# Varying an antibody Fv against a bacterial UPF0033 protein

The target is a bacterial UPF0033 domain-containing protein, possibly just one domain of it.

Target sequence: MMSHFDVELDTSGLNCPLPVLKARKALAEMTAGQRLHLIVTDAGANKDIPAFSKMTGNPLIETNEQDGKLHFILEKGAV

Starting antibody Fv: VH: QVQLVQSGAEVKKPGASVKVSCKAFGYTFTESWMHWVRQAPGQGLEWVGWIVPEIGWTNYAQKFQGRVTMTRDTSISTAYMELSRLRSDDTAVYYCARMIIDGVALDIWGQGTMVTVSS VL: DIQMTQSPSSVSASVGDRVTIACRASESVDRILNWYQQRPGKAPQLLIYAASRLQSGVPSRFSGSGSGTDFTLTINSLQPEDFATYYCQQSKQSLLTFGGGTKLEIK

Folding the sequences together gives this model.
Amino acid sequence: MMSHFDVELDTSGLNCPLPVLKARKALAEMTAGQRLHLIVTDAGANKDIPAFSKMTGNPLIETNEQDGKLHFILEKGAV
Amino acid sequence: QVQLVQSGAEVKKPGASVKVSCKAFGYTFTESWMHWVRQAPGQGLEWVGWIVPEIGWTNYAQKFQGRVTMTRDTSISTAYMELSRLRSDDTAVYYCARMIIDGVALDIWGQGTMVTVSS
Amino acid sequence: DIQMTQSPSSVSASVGDRVTIACRASESVDRILNWYQQRPGKAPQLLIYAASRLQSGVPSRFSGSGSGTDFTLTINSLQPEDFATYYCQQSKQSLLTFGGGTKLEIK
């Protein structure tokens, strides 16, 4: 259902701030333009991931909720 | 090599504030999160809160809500904990301790900062 | 908050003894339970993480076991340098909590 992505990271069962920290680490190892599919079960991610995207310059391309899980596509921004 | 170095001991009167610093060496400060833990004389360890250095997010134990503020300056790899409206039972050694992103434990601790609150 | 209860609060033992310290959580922490050693006058040091994994540099006489709510730290063949206070701590929640500590005294 989600758009194409290059890296997938499932943080189900983890609470703030762990999904954001793991996403940060994954994005640090990616090249600009690559896309991270982040899966989160902590409802706080609806606020946290958009804030993280804005603060770090890694565009949030897509959001979706499916079967109790939150799905985000983040694109690695320019350095 | 990997090390946390804290500011020196402080003596304060009730009602004052204290700000403790914790400088990180030997690792990338923004790729972990920092916890603060205190220990009153002869007592156990008590968690105070955490800060995520890259984005400045914080969370505090309920008993410290409204009195503690954690901040950081990423340009000098330093975390800060400020505790206001001090009272005698805030007398403790305050530690900073690192948790790496993929870890579940506080693997590196600062040396501790003694804060004494006395009239 | 998840409460952590340690027992005993203190234990007296001789060099060479086997010592066991218990930690109980008020609700499951899965295996996300850590042990710290604090020598007198020093900062705590990580000893065991994720219930049973030894931190780098920790002697093999230390072992940890358990999952869910009940956890054990075991010291086989106690050495003089093991005189310290031991704390368990859960990280299942990002709001960390510690056990009350167990002081190990050498007889």

The target's site comprises a loop from G13 to P17 and a helical surface, where hydrophobic L18, V20, L21, A51, F52 and M55 lie alongside basic K22, R24 and K25, acidic D48 and polar T56. Numbering is sequential along each chain, and antibody residues are labelled heavy or light.

All structures and effects on binding described here are computed predictions, not laboratory measurements. Each variant is made from, and compared with, the best design so far, called the working design.

## Light S to R at position 94

This CDR-L3 replacement ranks worse, so the starting design stays. Neither antibody can be placed reliably on the target, which leaves no contacts to explain the result.

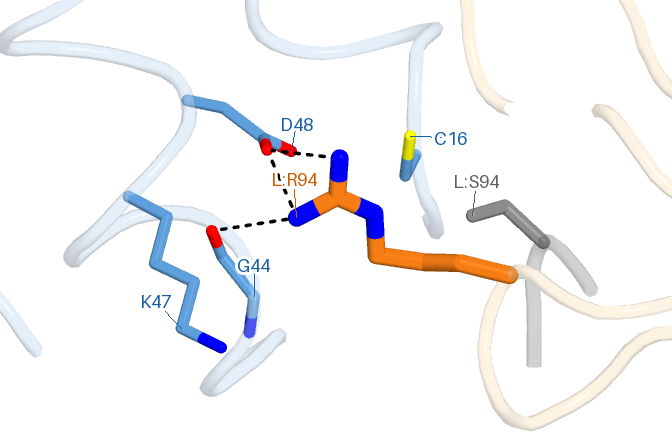
Light S to R at position 94, with the old binder laid onto the new pose, shows the old side chain in gray, the new in orange and target C16, G44, K47 and D48 in blue. Throughout, dashed lines are the polar contacts of just the one model drawn; some don't hold up in repeat predictions, and the text doesn't count them.

## Heavy V to K at position 52 and E to M at position 54

Predicted binding is reduced by this CDR-H2 pair, which is dropped. The placement remains uncertain, and neither replacement can be blamed alone.

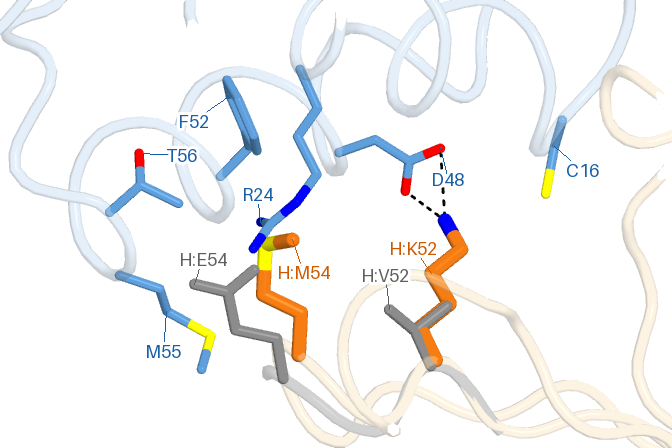
Heavy V to K at position 52 and E to M at position 54 appear near target R24, F52 and M55, with the old binder laid onto the new pose.

## Heavy W to I at position 33 and E to D at position 54

The modelled interaction gets stronger, and this variant becomes the working design. The antibody now settles into a defined position: heavy I33 in CDR-H1 rests against target P17 and L21, while heavy D54 in CDR-H2 forms a salt bridge with target R24. Isoleucine may fit that nonpolar patch more easily than bulky tryptophan, but the two contributions cannot be separated.

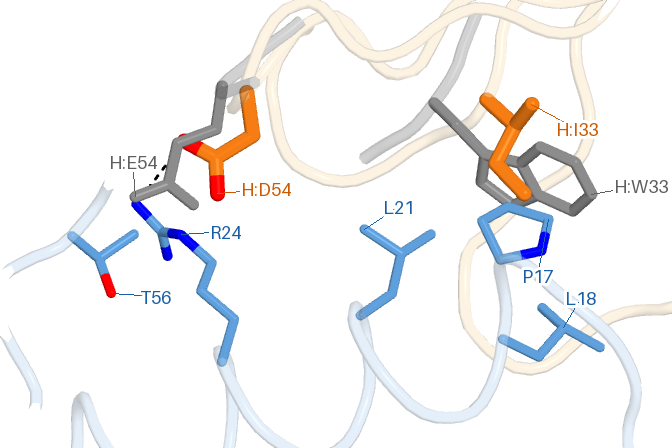
Heavy W to I at position 33 and E to D at position 54 appear with target P17, L21 and R24.

## Heavy I to P at position 33 and light S to T at position 94

Predicted binding is essentially unchanged, and the working design stays. Heavy P33 keeps target L21 but loses P17, while light T94 adds target N15 to the existing C16 contact. Heavy I101 and V104 also reach target L18, so gains may offset the loss.

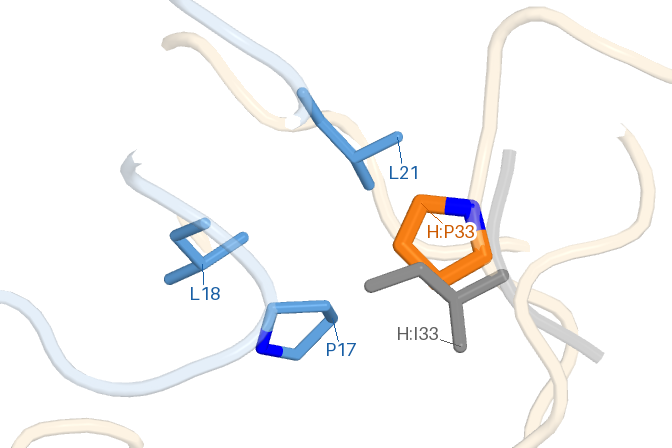
Heavy I to P at position 33 is shown with target P17, L18 and L21.

## Heavy I to E at position 33

Glutamate ranks far worse and is rejected. The model no longer finds a dependable placement. Heavy I33 lies against nonpolar target P17 and L21, where a charge would probably shed water without gaining a partner.

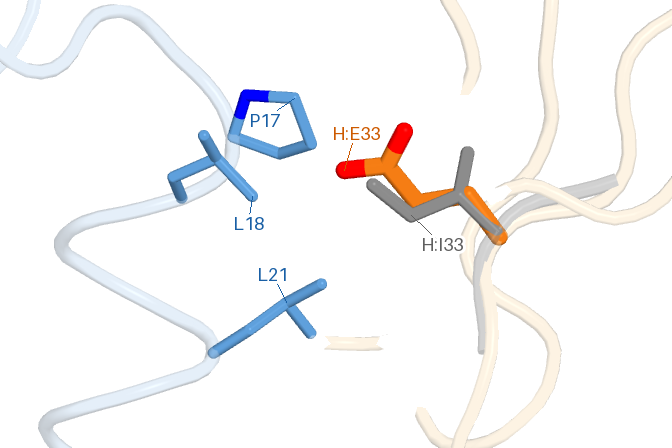
Heavy I to E at position 33 appears near target P17 and L21, with the variant laid onto the earlier pose.

## Heavy W to F at position 57 and D to W at position 102

The calculation disfavors this pair, so it is set aside. In the working design, heavy W57 in CDR-H2 contacts target V20, D48 and A51, and heavy D102 in CDR-H3 forms salt bridges with target K22 and K25. The variant's placement is uncertain; the smaller ring, the lost charge or both could be responsible.

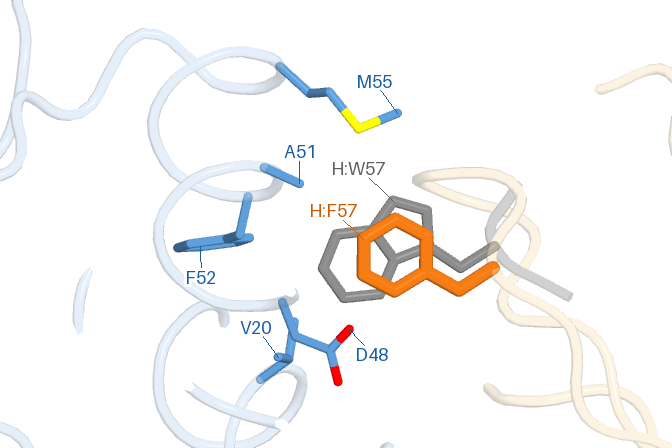
Heavy W to F at position 57 is shown with target V20, D48 and A51.

## Heavy I to V at position 101 and light S to N at position 94

This variant ranks about the same and is not kept. Heavy V101 in CDR-H3 retains isoleucine's contact with target L21 and adds K22, while light N94 only grazes target C16, which serine rests against. Both replacements preserve the side chain's general character, which may explain the tolerance.

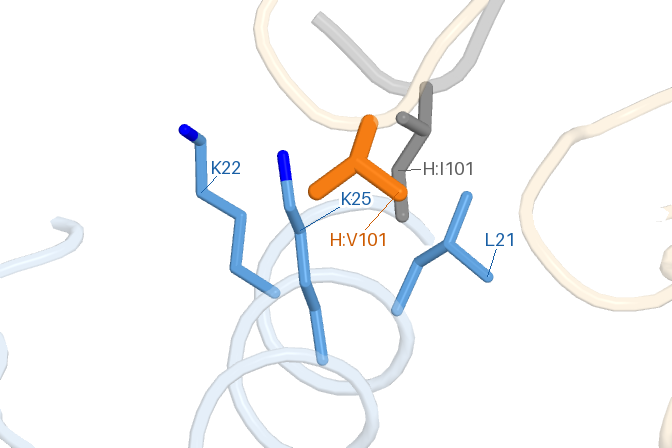
Heavy I to V at position 101 appears with target L21, K22 and K25.

## Heavy I to F at position 55

Predicted binding is greatly improved, and the replacement is carried forward. Heavy I55 in CDR-H2 reaches only target M55, whereas phenylalanine also meets target V20, L21, R24 and F52. The broad ring appears to cover a largely hydrophobic helical patch that isoleucine cannot span.

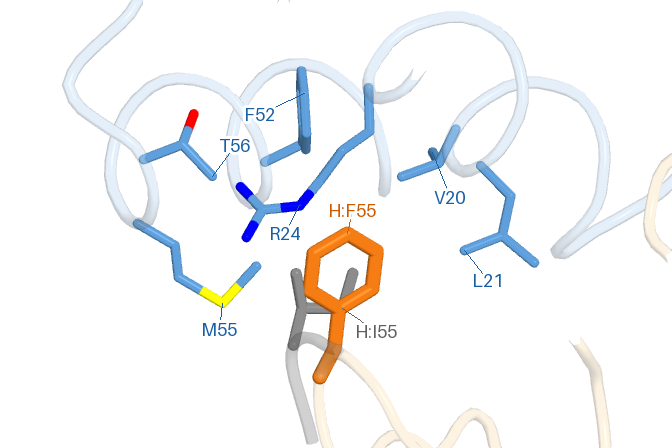
Heavy I to F at position 55 is shown with target V20, L21, R24, F52 and M55.

## Heavy F to S at position 55

The modelled interaction gets much weaker, so heavy F55 stays. With serine, the antibody has no reliable position on the target. A small polar side chain presumably cannot replace the ring's hydrophobic packing.

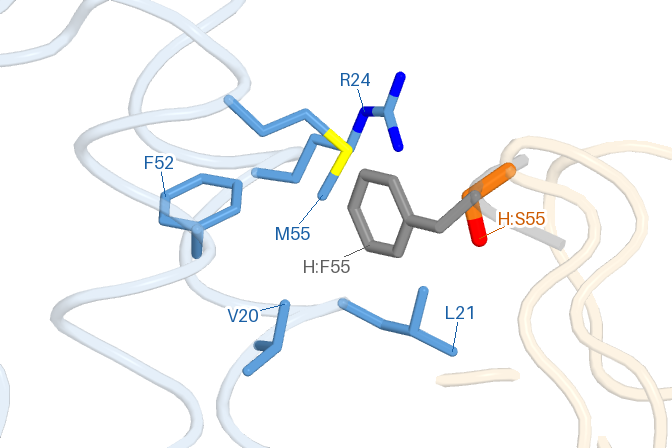
Heavy F to S at position 55 appears with target V20, F52 and M55.

## Light S to R at position 94, in the current background

Arginine again ranks worse and is dropped. Light S94 now hydrogen-bonds to the backbone of target C16. Light R94 still touches C16 and forms salt bridges with target D42 and D48, but the hydrogen bond disappears and heavy F55 loses target L21. New charge pairs, it seems, need not repay a disturbed fit.

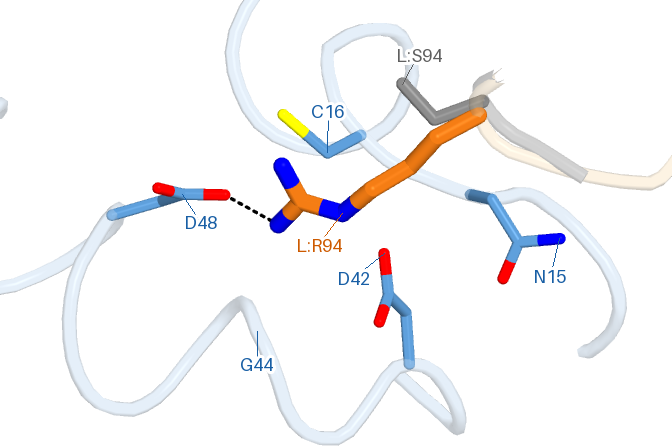
Light S to R at position 94 is shown with target C16, D42 and D48.

## Heavy I to D at position 100 and light L to T at position 95

The calculation favors this pair in CDR-H3 and CDR-L3, and both replacements enter the working design. Neither position touches the target consistently before or after, so contacts do not explain the gain.

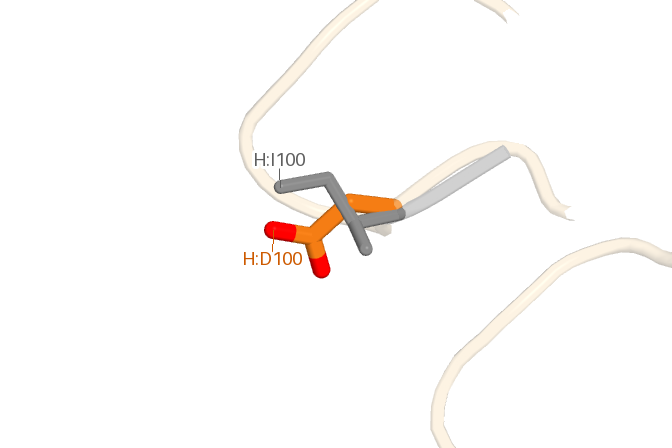
Heavy I to D at position 100 is shown with no target residue close enough to draw.

## Heavy W to N at position 57

Predicted binding is sharply reduced, and tryptophan is retained. Heavy W57 lies against target V20, D48 and M55, while asparagine makes no lasting contact. It is probably too short and polar to cover that surface.

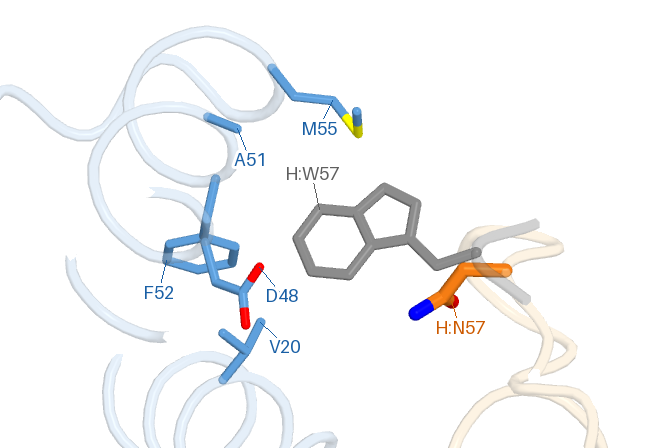
Heavy W to N at position 57 appears with target V20, D48 and M55.

## Heavy W to L at position 50 and light S to F at position 94

This combination ranks far worse and is discarded. Heavy W50 in CDR-H2 sits against target C16 and P17, contacts that leucine fails to hold. Light F94 trades serine's hydrogen bond for packing against target P17 and L18, and heavy W57 loses target D48. Either replacement could be upsetting the fit around the target loop.

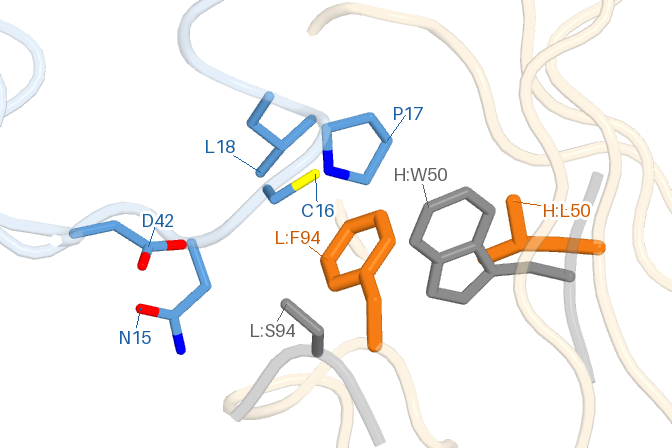
Heavy W to L at position 50 and light S to F at position 94 appear with target C16, P17 and L18.

## Heavy G to L at position 103

The modelled interaction gets stronger, and leucine joins the working design. Heavy G103 in CDR-H3 only brushes target L18, and leucine has no persistent target contact. An effect on loop shape is possible, but the contacts offer no explanation.

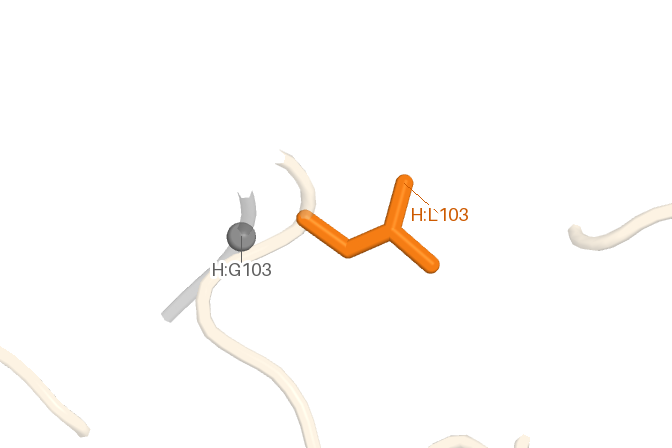
Heavy G to L at position 103 appears with no target residue near enough to draw.

## Heavy F to W at position 55 and light S to G at position 94

Predicted binding is reduced, so neither replacement is kept. Heavy W55 adds target L21 and R24 to phenylalanine's current contacts with target V20, F52 and M55. Light G94 loses the hydrogen bond and merely skims target N15 and C16. That loss may outweigh the added packing, although tryptophan could also contribute to the decline.

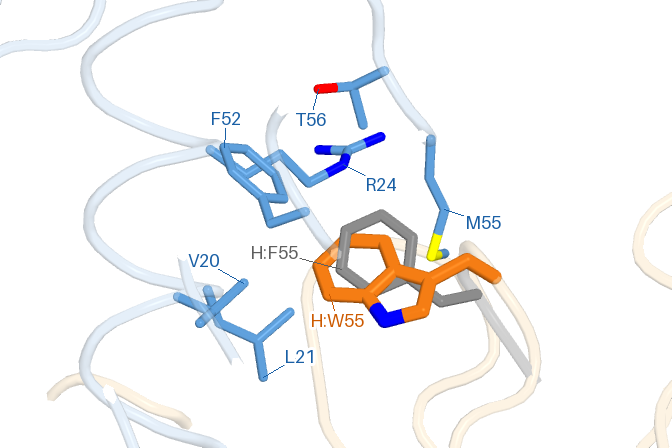
Heavy F to W at position 55 is shown with target V20, L21, R24, F52 and M55.

## Heavy S to D at position 32 and I to V at position 33

This CDR-H1 pair leaves predicted binding about the same and is not adopted. Heavy D32 gives up serine's marginal contact with target L21, and heavy V33 touches target P17 and L21 more lightly than isoleucine. A smaller nonpolar residue seems tolerable there.

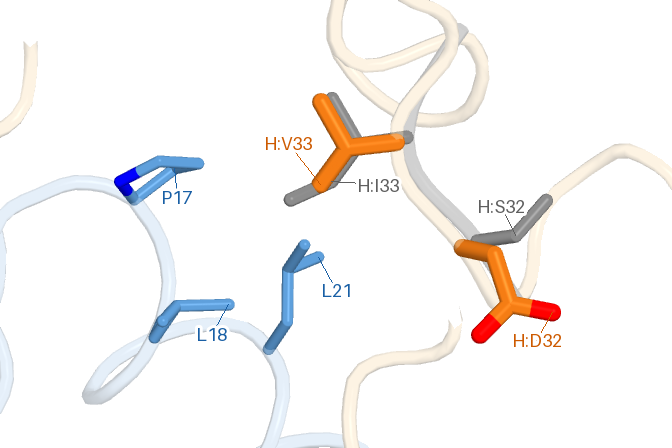
Heavy S to D at position 32 and I to V at position 33 appear with target P17, L18 and L21.

## Heavy W to K at position 57 and V to H at position 104

The calculation strongly disfavors this variant, and the working design stands. Heavy K57 touches target C16 and forms a salt bridge with D48, but gives up target V20 and M55. Heavy H104 in CDR-H3 keeps target L18, adds L14 and hydrogen-bonds to K22. Losing tryptophan is a plausible cause, given the asparagine result, though histidine's effect is not isolated.

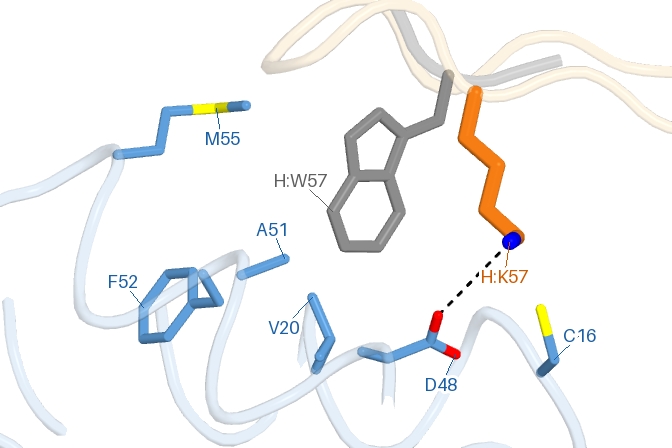
Heavy W to K at position 57 is shown with target C16, V20, D48 and M55.

## The final design

The best design carries heavy I33, D54, F55, D100 and L103 with light T95. It ranks far better than the start, and its interface is predicted with confidence.

Final sequence: VH: QVQLVQSGAEVKKPGASVKVSCKAFGYTFTESIMHWVRQAPGQGLEWVGWIVPDFGWTNYAQKFQGRVTMTRDTSISTAYMELSRLRSDDTAVYYCARMDIDLVALDIWGQGTMVTVSS VL: DIQMTQSPSSVSASVGDRVTIACRASESVDRILNWYQQRPGKAPQLLIYAASRLQSGVPSRFSGSGSGTDFTLTINSLQPEDFATYYCQQSKQSTLTFGGGTKLEIK

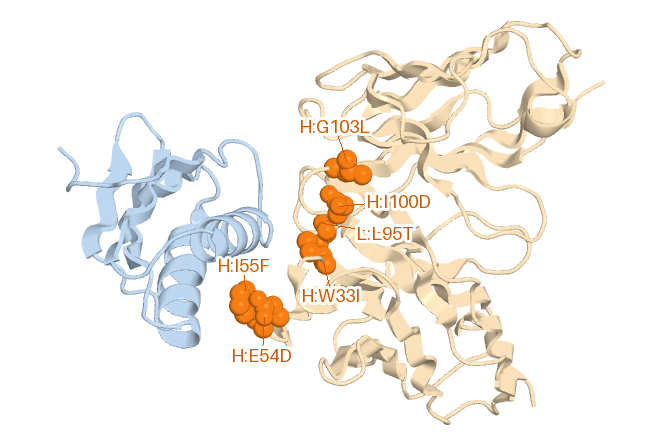
The final complex shows the target in pale blue, the binder in pale orange and the side chains that differ from the start as orange spheres.

## What this target wants from a binder

The predictions favor aromatic residues over the hydrophobic helical surface: heavy F55 against target V20, F52 and M55, and heavy W57 against target V20, D48 and M55. At heavy position 33, they favor a modest nonpolar side chain facing target P17 and L21. Heavy W50, V52, I101 and V104 complete the nonpolar packing.

Acidic heavy D54 pairs with target R24, and heavy D102 with target K22 and K25. Light K92 and S94 hydrogen-bond to the target loop, and a small polar residue appears to suit light position 94. Heavy L103 and the pairing of heavy D100 with light T95 are favored despite lacking steady contacts.

The predictions argue against glutamate at heavy position 33, small polar residues at heavy positions 55 and 57, and arginine at light position 94. Variants that trade aromatic packing or the serine hydrogen bond for new salt bridges also rank worse.